The target was the archaeal ParE toxin of the type II toxin-antitoxin system parDE: MINKEFIVQLSPELFKSKIEIEAELQNGNKTNEKLYSLILKAIQFLKEKRTGAPISKKLPIYEYYEKKYEITNLFMMDLTRGSRGFYTIVSGGELKVLQIILEVEETHKGYERKGKYN

The starting nanobody, numbered sequentially rather than by an antibody scheme, was: QVQLVETGGGLVQPGGSLRLSCTASGFPFFFYGMNWVRQAPGKGLEWLSRISLLSGRTKYADSVKGRFTISRDNAKNTLYLQMNSLQPDDTAVYFCARDEKPGPEIDMDYMSWGQGTQVTVSS

The two are predicted to dock like this:
């Protein structure tokens, strides 16, 4: 029996966001509560050993993450109500497989809305 | 605190080999592109090699391609430079450098540096 260890990690930006939102929630600021819930759902998705859909290397979203994180594969998780998470899989060394959640997207139009309201 | 500590420098004869190590701490090493840069006596900084975050893709300056090999051990938070066929003009202080901006582009203005290790190639 091969005992590969599967490890779920967050990108540094996503981890920072999670920590910041936790502090906000502790102080009664619920502005980012939905994003926090999506981060937790993305972690749970992978811990339940579910598999996301592979993303073609020809798509703009793949090129975006390839430039930013220099990934060689990309998968998408369907979370809830059109929300998505993006992750990559890499070797973690001796019998370790890392599943790295790069970003979560609150809705299909979430990025456009954030940019417009700044 | 971000720390990069280079070791493995020293005196070596022409044609010799040397392996440099850079131990990283204070940041999630695996998620950063890492570089080797050198500064020869009286000269400016010369970028030598980069290894990407995650996938470990490598790139080399023409001056060292085929002679130097960059690698990383993410379990030990350590970057390596294997240097072969060393010549006197490889004499320099060698720095380990972490990328400070995303993407594969080499921009030495956006790097964090270690303190360096001296390599001297002399007969």
């Amino acid at each position: 029996m091969i005992n590969k260890e599967f490890i779920v990690q967050l990108s540094p930006e996503l981890f920072k966001s999670k920590i910041e939102i936790e502090a906000e929630l502790q102080n009664g600021n619920k502005t980012n509560e939905k994003l926090y819930s999506l981060i937790l759902k993305a972690i749970q998705f992978l811990k339940e050993k579910r598999t996301g859909a592979p993303i073609s290397k020809k798509l703009p979203i793949y090129e975006y993450y390839e430039k930013k994180y220099e990934i060689t594969n990309l998968f998408m998780m369907d979370l809830t109500r059109g929300s998505r998470g993006f992750y990559t899989i890499v070797s973690g060394g001796e019998l370790k497989v890392l599943q790295i959640i790069l970003e979560v997207e609150e809705t299909h139009k979430g990025y456009e809305r954030k940019g417009k309201y700044n | 605190q971000v720390q990069l500590v280079e070791t493995g420098g020293g005196l070596v004869q022409p044609g010799g080999s040397l392996r440099l190590s850079c131990t990283a701490s204070g940041f999630p090493f695996f998620f950063y592109g890492m570089n080797w840069v050198r500064q020869a006596p009286g000269k400016g900084l010369e970028w030598l090699s980069r290894i990407s975050l995650l996938s470990g893709r490598t790139k080399y300056a023409d001056s060292v391609k085929g002679r130097f090999t960059i690698s990383r051990d993410n379990a030990k938070n350590t970057l390596y430079l294997q240097m072969n066929s060393l010549q006197p003009d490889d004499t320099a202080v060698y720095f380990c450098a972490r990328d400070e901006k995303p993407g594969p582009e080499i921009d030495m203005d956006y790097m964090s540096w270690g303190q360096g290790t001296q390599v001297t190639v002399s007969s």

All structures and effects on binding described here were computed predictions, not laboratory measurements.

The first round made Ser52→Arg in the binder's CDR2, where the serine lay against target Glu70. Carrying it, the binder formed a far weaker predicted interaction than the template, the best design so far, and had no reliable placement on the target. Arginine could complement glutamate in charge, but was probably too large for this spot.

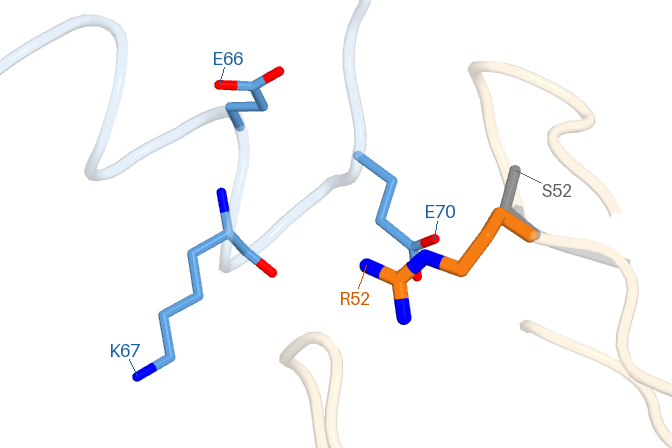
Ser52→Arg laid onto the earlier pose near target Glu66, Lys67 and Glu70, with the old side chain gray, the new one orange and target residues blue. Each close-up shows one of several predicted models, with close polar atoms joined by dashes; the text follows the consensus of the predictions, so the two can differ.

Round two, Arg50→Met + Ser52→Asn, replaced both that serine and a CDR2 arginine that formed a salt bridge with target Glu70. What the pair did to predicted binding was reduce it sharply, leaving the pose uncertain. Losing the positive charge was a plausible cause, though the substitutions were not separated.

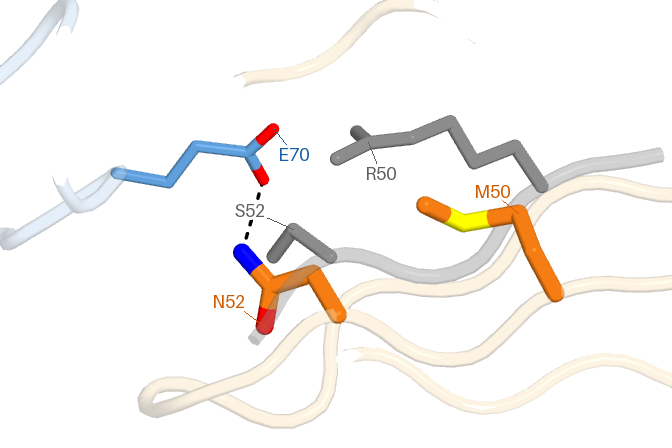
Arg50→Met + Ser52→Asn beside target Glu70.

Round three combined Pro28→Leu + Leu53→Tyr + Leu54→Lys. The CDR1 proline had rested on target Pro12, both CDR2 leucines on target Tyr69, and Leu53 also on target Glu70. The variant was predicted to lose much of its affinity. No dependable pose emerged, and a lysine on a hydrophobic surface was only one possible cause.

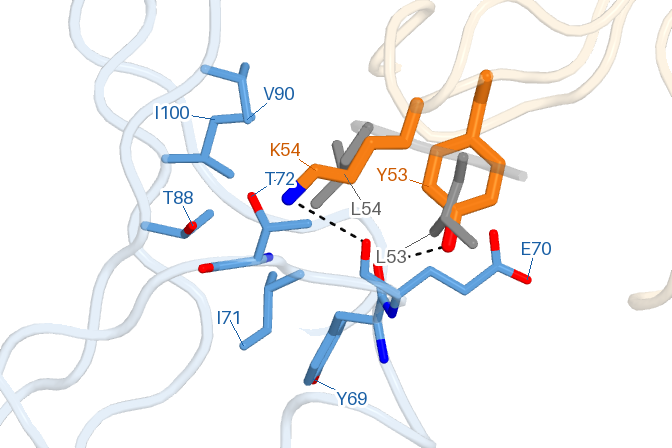
Leu53→Tyr + Leu54→Lys near target Tyr69, Glu70, Ile71 and Ile100.

In round four, Arg50→His alone changed the salt-bridge partner of target Glu70. The modelled grip loosened greatly, and the binder could not be placed with confidence. Histidine is shorter and mostly uncharged, which suggested that the position needed arginine's reach, its charge or both.

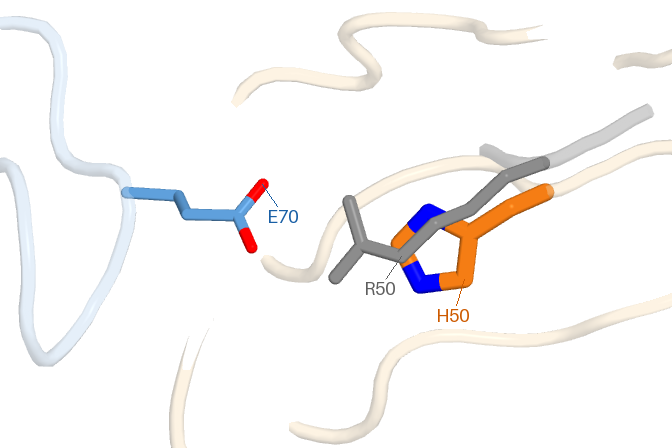
Arg50→His beside target Glu70.

Round five, Phe30→Pro + Arg50→Thr, replaced the same arginine and a CDR1 ring that lay on target Val90, Leu98 and Ile100. It was expected to leave the binder far less able to bind, so the starting design remained the template. The pose was unresolved; losing the salt bridge may have been enough, whatever the proline did.

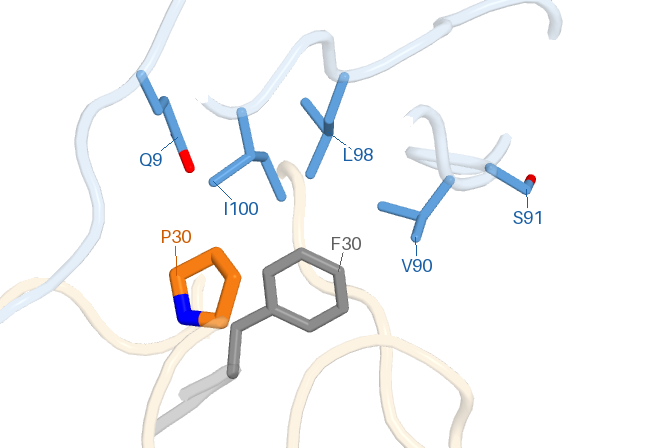
Phe30→Pro near target Val90, Leu98 and Ile100.

Round six made Phe30→Val + Pro102→Tyr, changing that ring and a CDR3 proline that only grazed target Lys68. Carrying both, the binder formed a stronger predicted interaction and became the template. Tyr102 hydrogen-bonded to target Glu13 and lay against Glu13, Lys68 and Tyr69. Val30 kept only target Leu98, and binder Pro28 lost its contact with target Pro12. Tyrosine's ring and hydroxyl seemed well suited to this partly charged, partly aromatic patch, although neither substitution was tested alone.

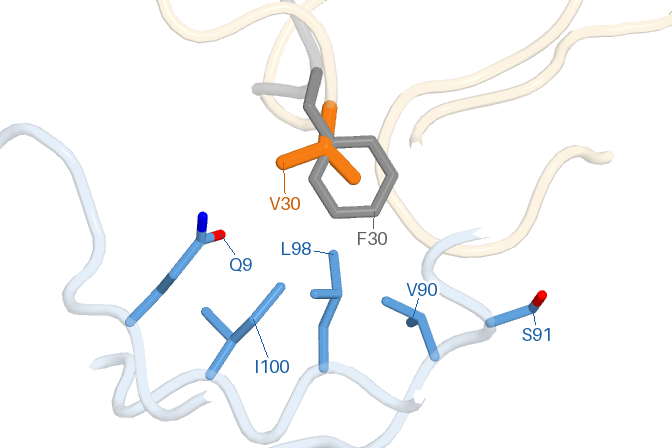
Phe30→Val near target Val90, Leu98 and Ile100.

Round seven, Val30→Leu, lengthened the side chain touching target Leu98. The variant was predicted to gain affinity and was carried forward as the template. Leu30 only brushed target Gln9, Leu98 and Ile100, so the contacts did not readily explain the gain.

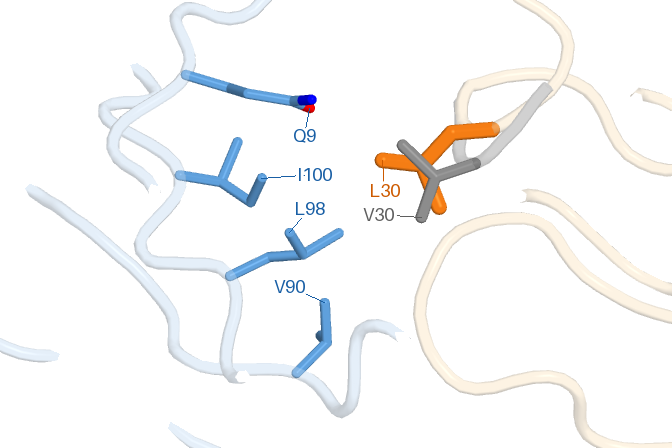
Val30→Leu near target Gln9, Val90, Leu98 and Ile100.

Round eight tried Pro28→Asp + Pro104→Tyr. In this template Pro28 again rested on target Pro12, while Pro104 in CDR3 skimmed target Lys67 and Glu70. The computed grip loosened greatly. Asp28 held no steady contact and Tyr104 still only skimmed the same pair, so two loop-stiffening prolines may have been given up for little return.

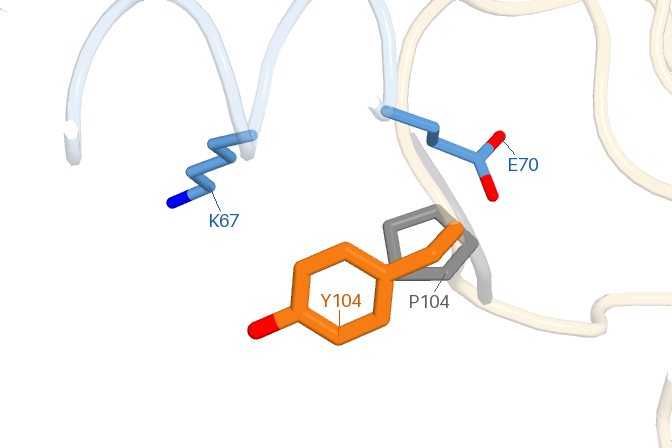
Pro104→Tyr beside target Lys67 and Glu70.

Round nine made Pro104→Tyr alone, at the same light contact with target Lys67 and Glu70. It was expected to leave the binder less able to bind. Tyr104 settled against target Glu70, but binder Tyr102 came off target Tyr69, perhaps because CDR3 shifted. The loss was smaller than in round eight, implying that Asp28 had added to the cost there.

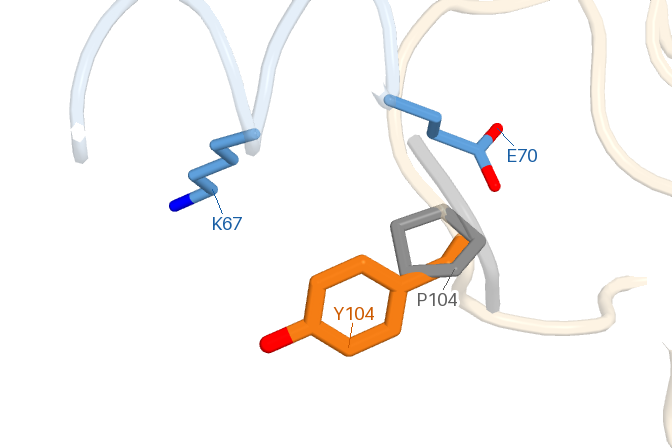
Pro104→Tyr with target Lys67 and Glu70.

Round ten, Pro28→Asp + Tyr32→Ser + Pro104→Tyr, changed the same two prolines and a CDR1 tyrosine with no steady target contact. With all three, the predicted interaction roughly matched that of the template, which was retained. Asp28 grazed target Pro12, Tyr104 leaned on target Lys67, and binder Phe31 gained a contact with target Tyr69. Ser32 was the only difference from round eight and made no steady contact itself, so it probably helped indirectly, perhaps by letting Phe31 move.

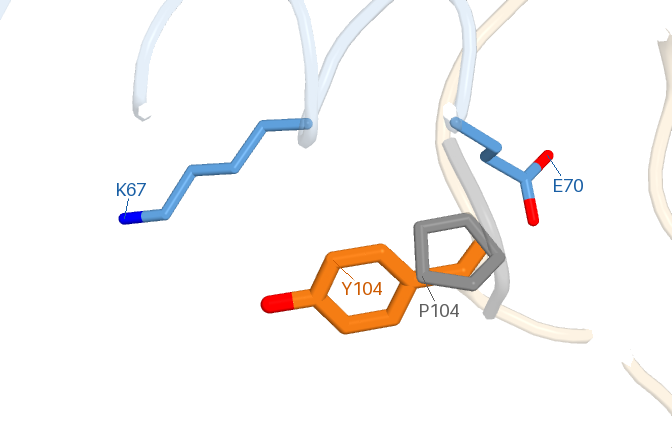
Pro104→Tyr next to target Lys67 and Glu70.

Round eleven, Leu54→Asp, replaced a leucine lying on target Tyr69. Its effect on predicted binding was a large reduction, with no trustworthy pose. A carboxylate would probably be costly to bury against this largely hydrophobic part of the target.

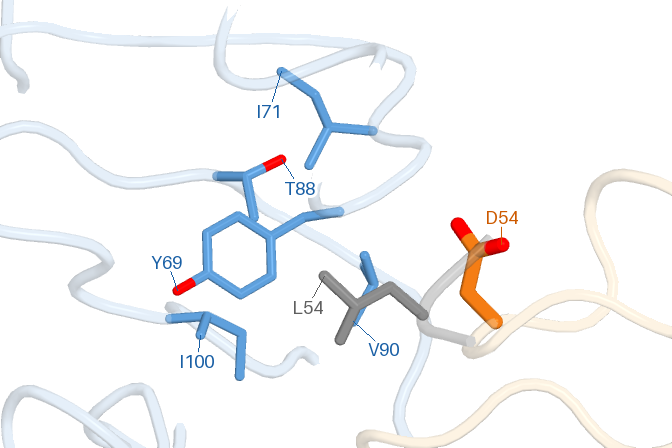
Leu54→Asp laid onto the earlier pose near target Tyr69, Ile71, Val90 and Ile100.

Round twelve made Leu53→Tyr + Tyr102→Asn. The leucine had touched target Tyr69 and Glu70, and the tyrosine target Glu13, Lys68 and Tyr69. The variant was predicted to lose a great deal of affinity, and its placement was uncertain. Crowding at position 53, loss of the ring at 102, or both could have been responsible.

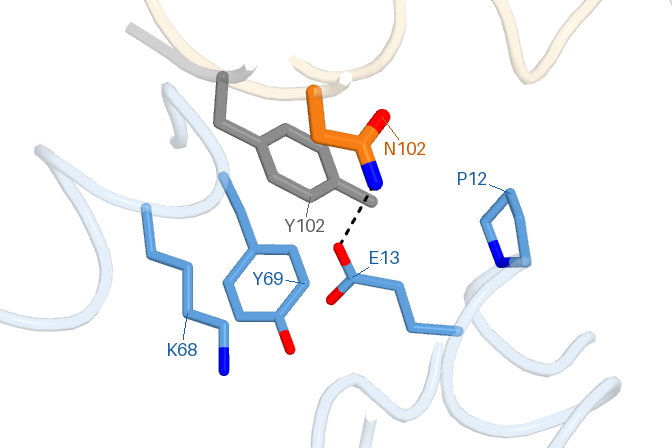
Tyr102→Asn near target Pro12, Glu13, Lys68 and Tyr69.

Round thirteen, Leu54→Met, put a longer, unbranched side chain at the leucine's contact with target Tyr69. This variant was expected to lose affinity. Met54 kept that contact and also reached target Ile100, so the contacts alone did not explain the loss; methionine's flexibility may have carried a cost.

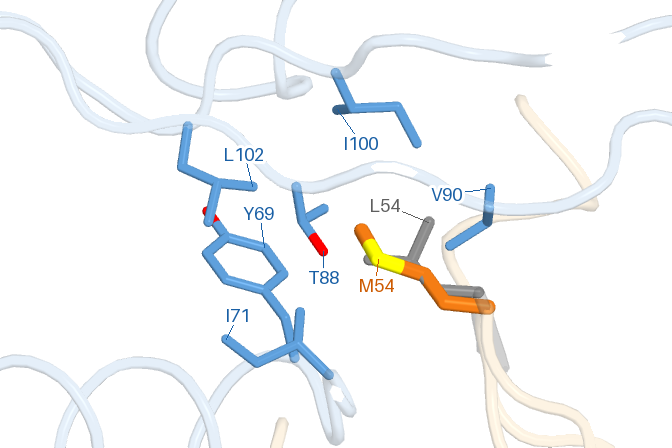
Leu54→Met near target Tyr69, Ile71, Val90 and Ile100.

Round fourteen, Leu54→Val, shortened the same side chain on target Tyr69. The modelled grip slackened greatly. Val54 met target Ile71 instead of Tyr69. Together with the aspartate and methionine results, this suggested that leucine's length and shape mattered as well as its hydrophobicity.

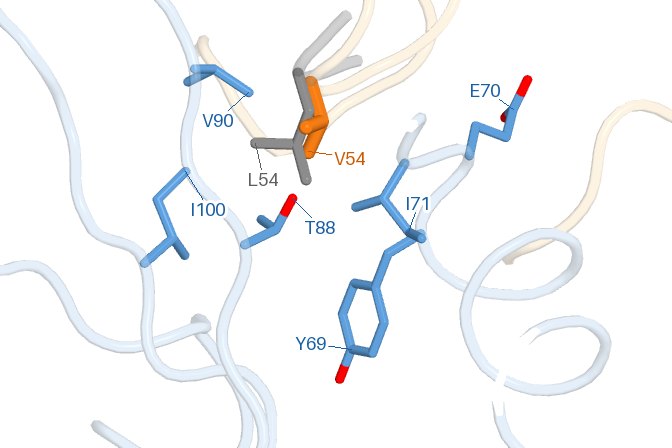
Leu54→Val near target Tyr69, Glu70, Ile71 and Ile100.

Round fifteen combined Phe31→Val + Leu53→Ile + Tyr102→Thr. Phe31 had covered target Ser11, Pro12 and Ile100, Leu53 target Tyr69 and Glu70, and Tyr102 target Glu13, Lys68 and Tyr69. The set was predicted to leave the binder far less able to bind, and gave no convincing pose. Removing two rings probably cost much of the packing, but no single substitution could be blamed.

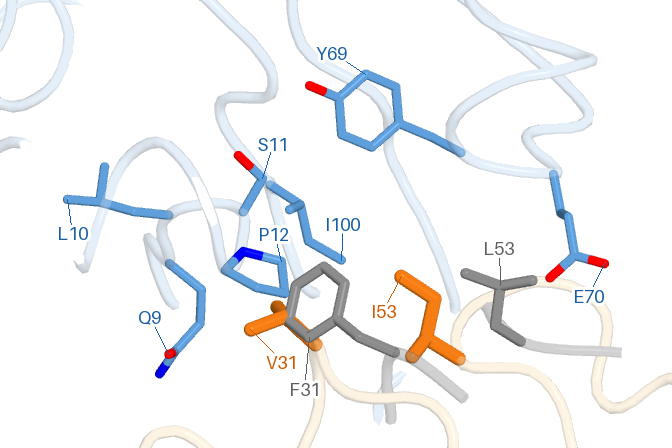
Phe31→Val + Leu53→Ile near target Ser11, Pro12, Tyr69, Glu70 and Ile100.

Round sixteen made Pro28→Asp + Tyr32→Ser + Ser55→Asn. Pro28 had rested on target Pro12, Tyr32 had no steady partner, and Ser55 in CDR2 had hydrogen-bonded to the backbone of target Glu70. Carrying these, the binder formed a stronger predicted interaction and became the template. Asn55 kept the hydrogen bond and also reached target Thr72, while Asp28 lay on target Pro12. Ser32 again had no steady contact, and binder Phe31 again gained target Tyr69. The longer amide and a resettled CDR1 may both have helped, but their shares were not separated.

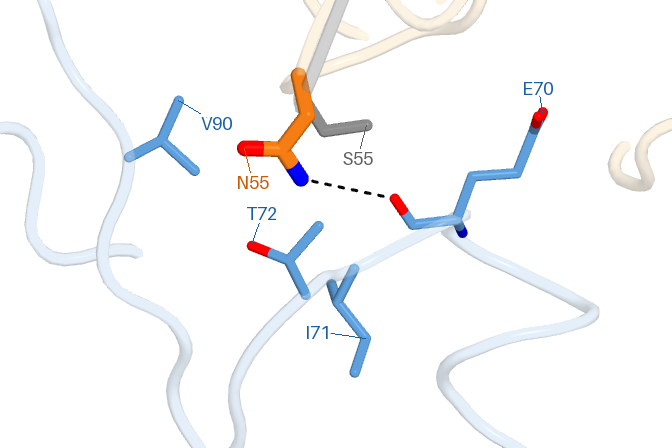
Ser55→Asn near target Glu70, Ile71, Thr72 and Val90.

Round seventeen tried Arg50→His + Tyr102→Trp + Gly103→Glu. These replaced the salt-bridge partner of target Glu70, the hydrogen-bond partner of target Glu13, and a CDR3 glycine that brushed target Lys67, Lys68 and Glu70. What they did to predicted binding was reduce it greatly, leaving no reliable pose. His50 had done as much alone, so little could be inferred about the other two.

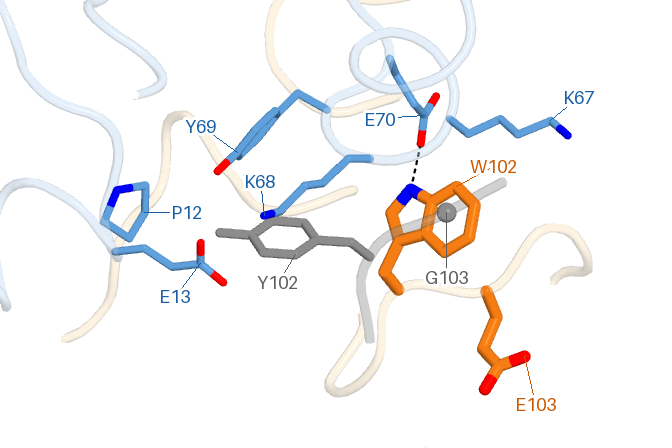
Tyr102→Trp + Gly103→Glu near target Glu13, Lys67, Lys68, Tyr69 and Glu70.

The best design came from round sixteen and was predicted, with a confident interface, to bind far better than the start. It carried Pro28→Asp + Phe30→Leu + Tyr32→Ser + Ser55→Asn + Pro102→Tyr: QVQLVETGGGLVQPGGSLRLSCTASGFDFLFSGMNWVRQAPGKGLEWLSRISLLNGRTKYADSVKGRFTISRDNAKNTLYLQMNSLQPDDTAVYFCARDEKYGPEIDMDYMSWGQGTQVTVSS

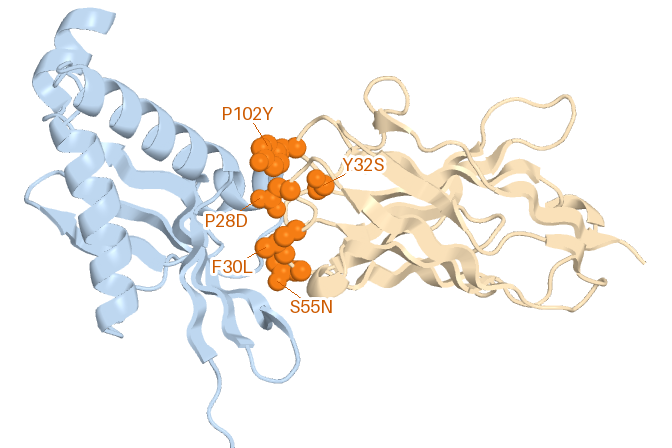
The whole final complex, with the target pale blue, the binder pale orange and the side chains that differ from the start as orange spheres.

Overall, the predictions favored a binder that surrounded target Glu70 and packed around target Tyr69. At Glu70 they favored a long, positive Arg50, a small Ser52 and a backbone hydrogen bond from position 55, where asparagine also reached target Thr72. Around Tyr69 the best design used Leu53 and two aromatic residues: Phe31, which extended to target Ser11, Pro12 and Ile100, and Tyr102, which hydrogen-bonded to target Glu13. Those three positions were only ever changed in combination, so their individual requirements were less certain.

Leucine was preferred to valine at binder position 30 and to every alternative tried at 54, although neither leucine was among the final design's main contacts. Serine at 32 appeared to help indirectly, and Asp28 was tolerated only alongside it. The predictions argued against replacing Arg50, putting a bulky residue at 52, charging or reshaping Leu54, and placing tyrosine at 104.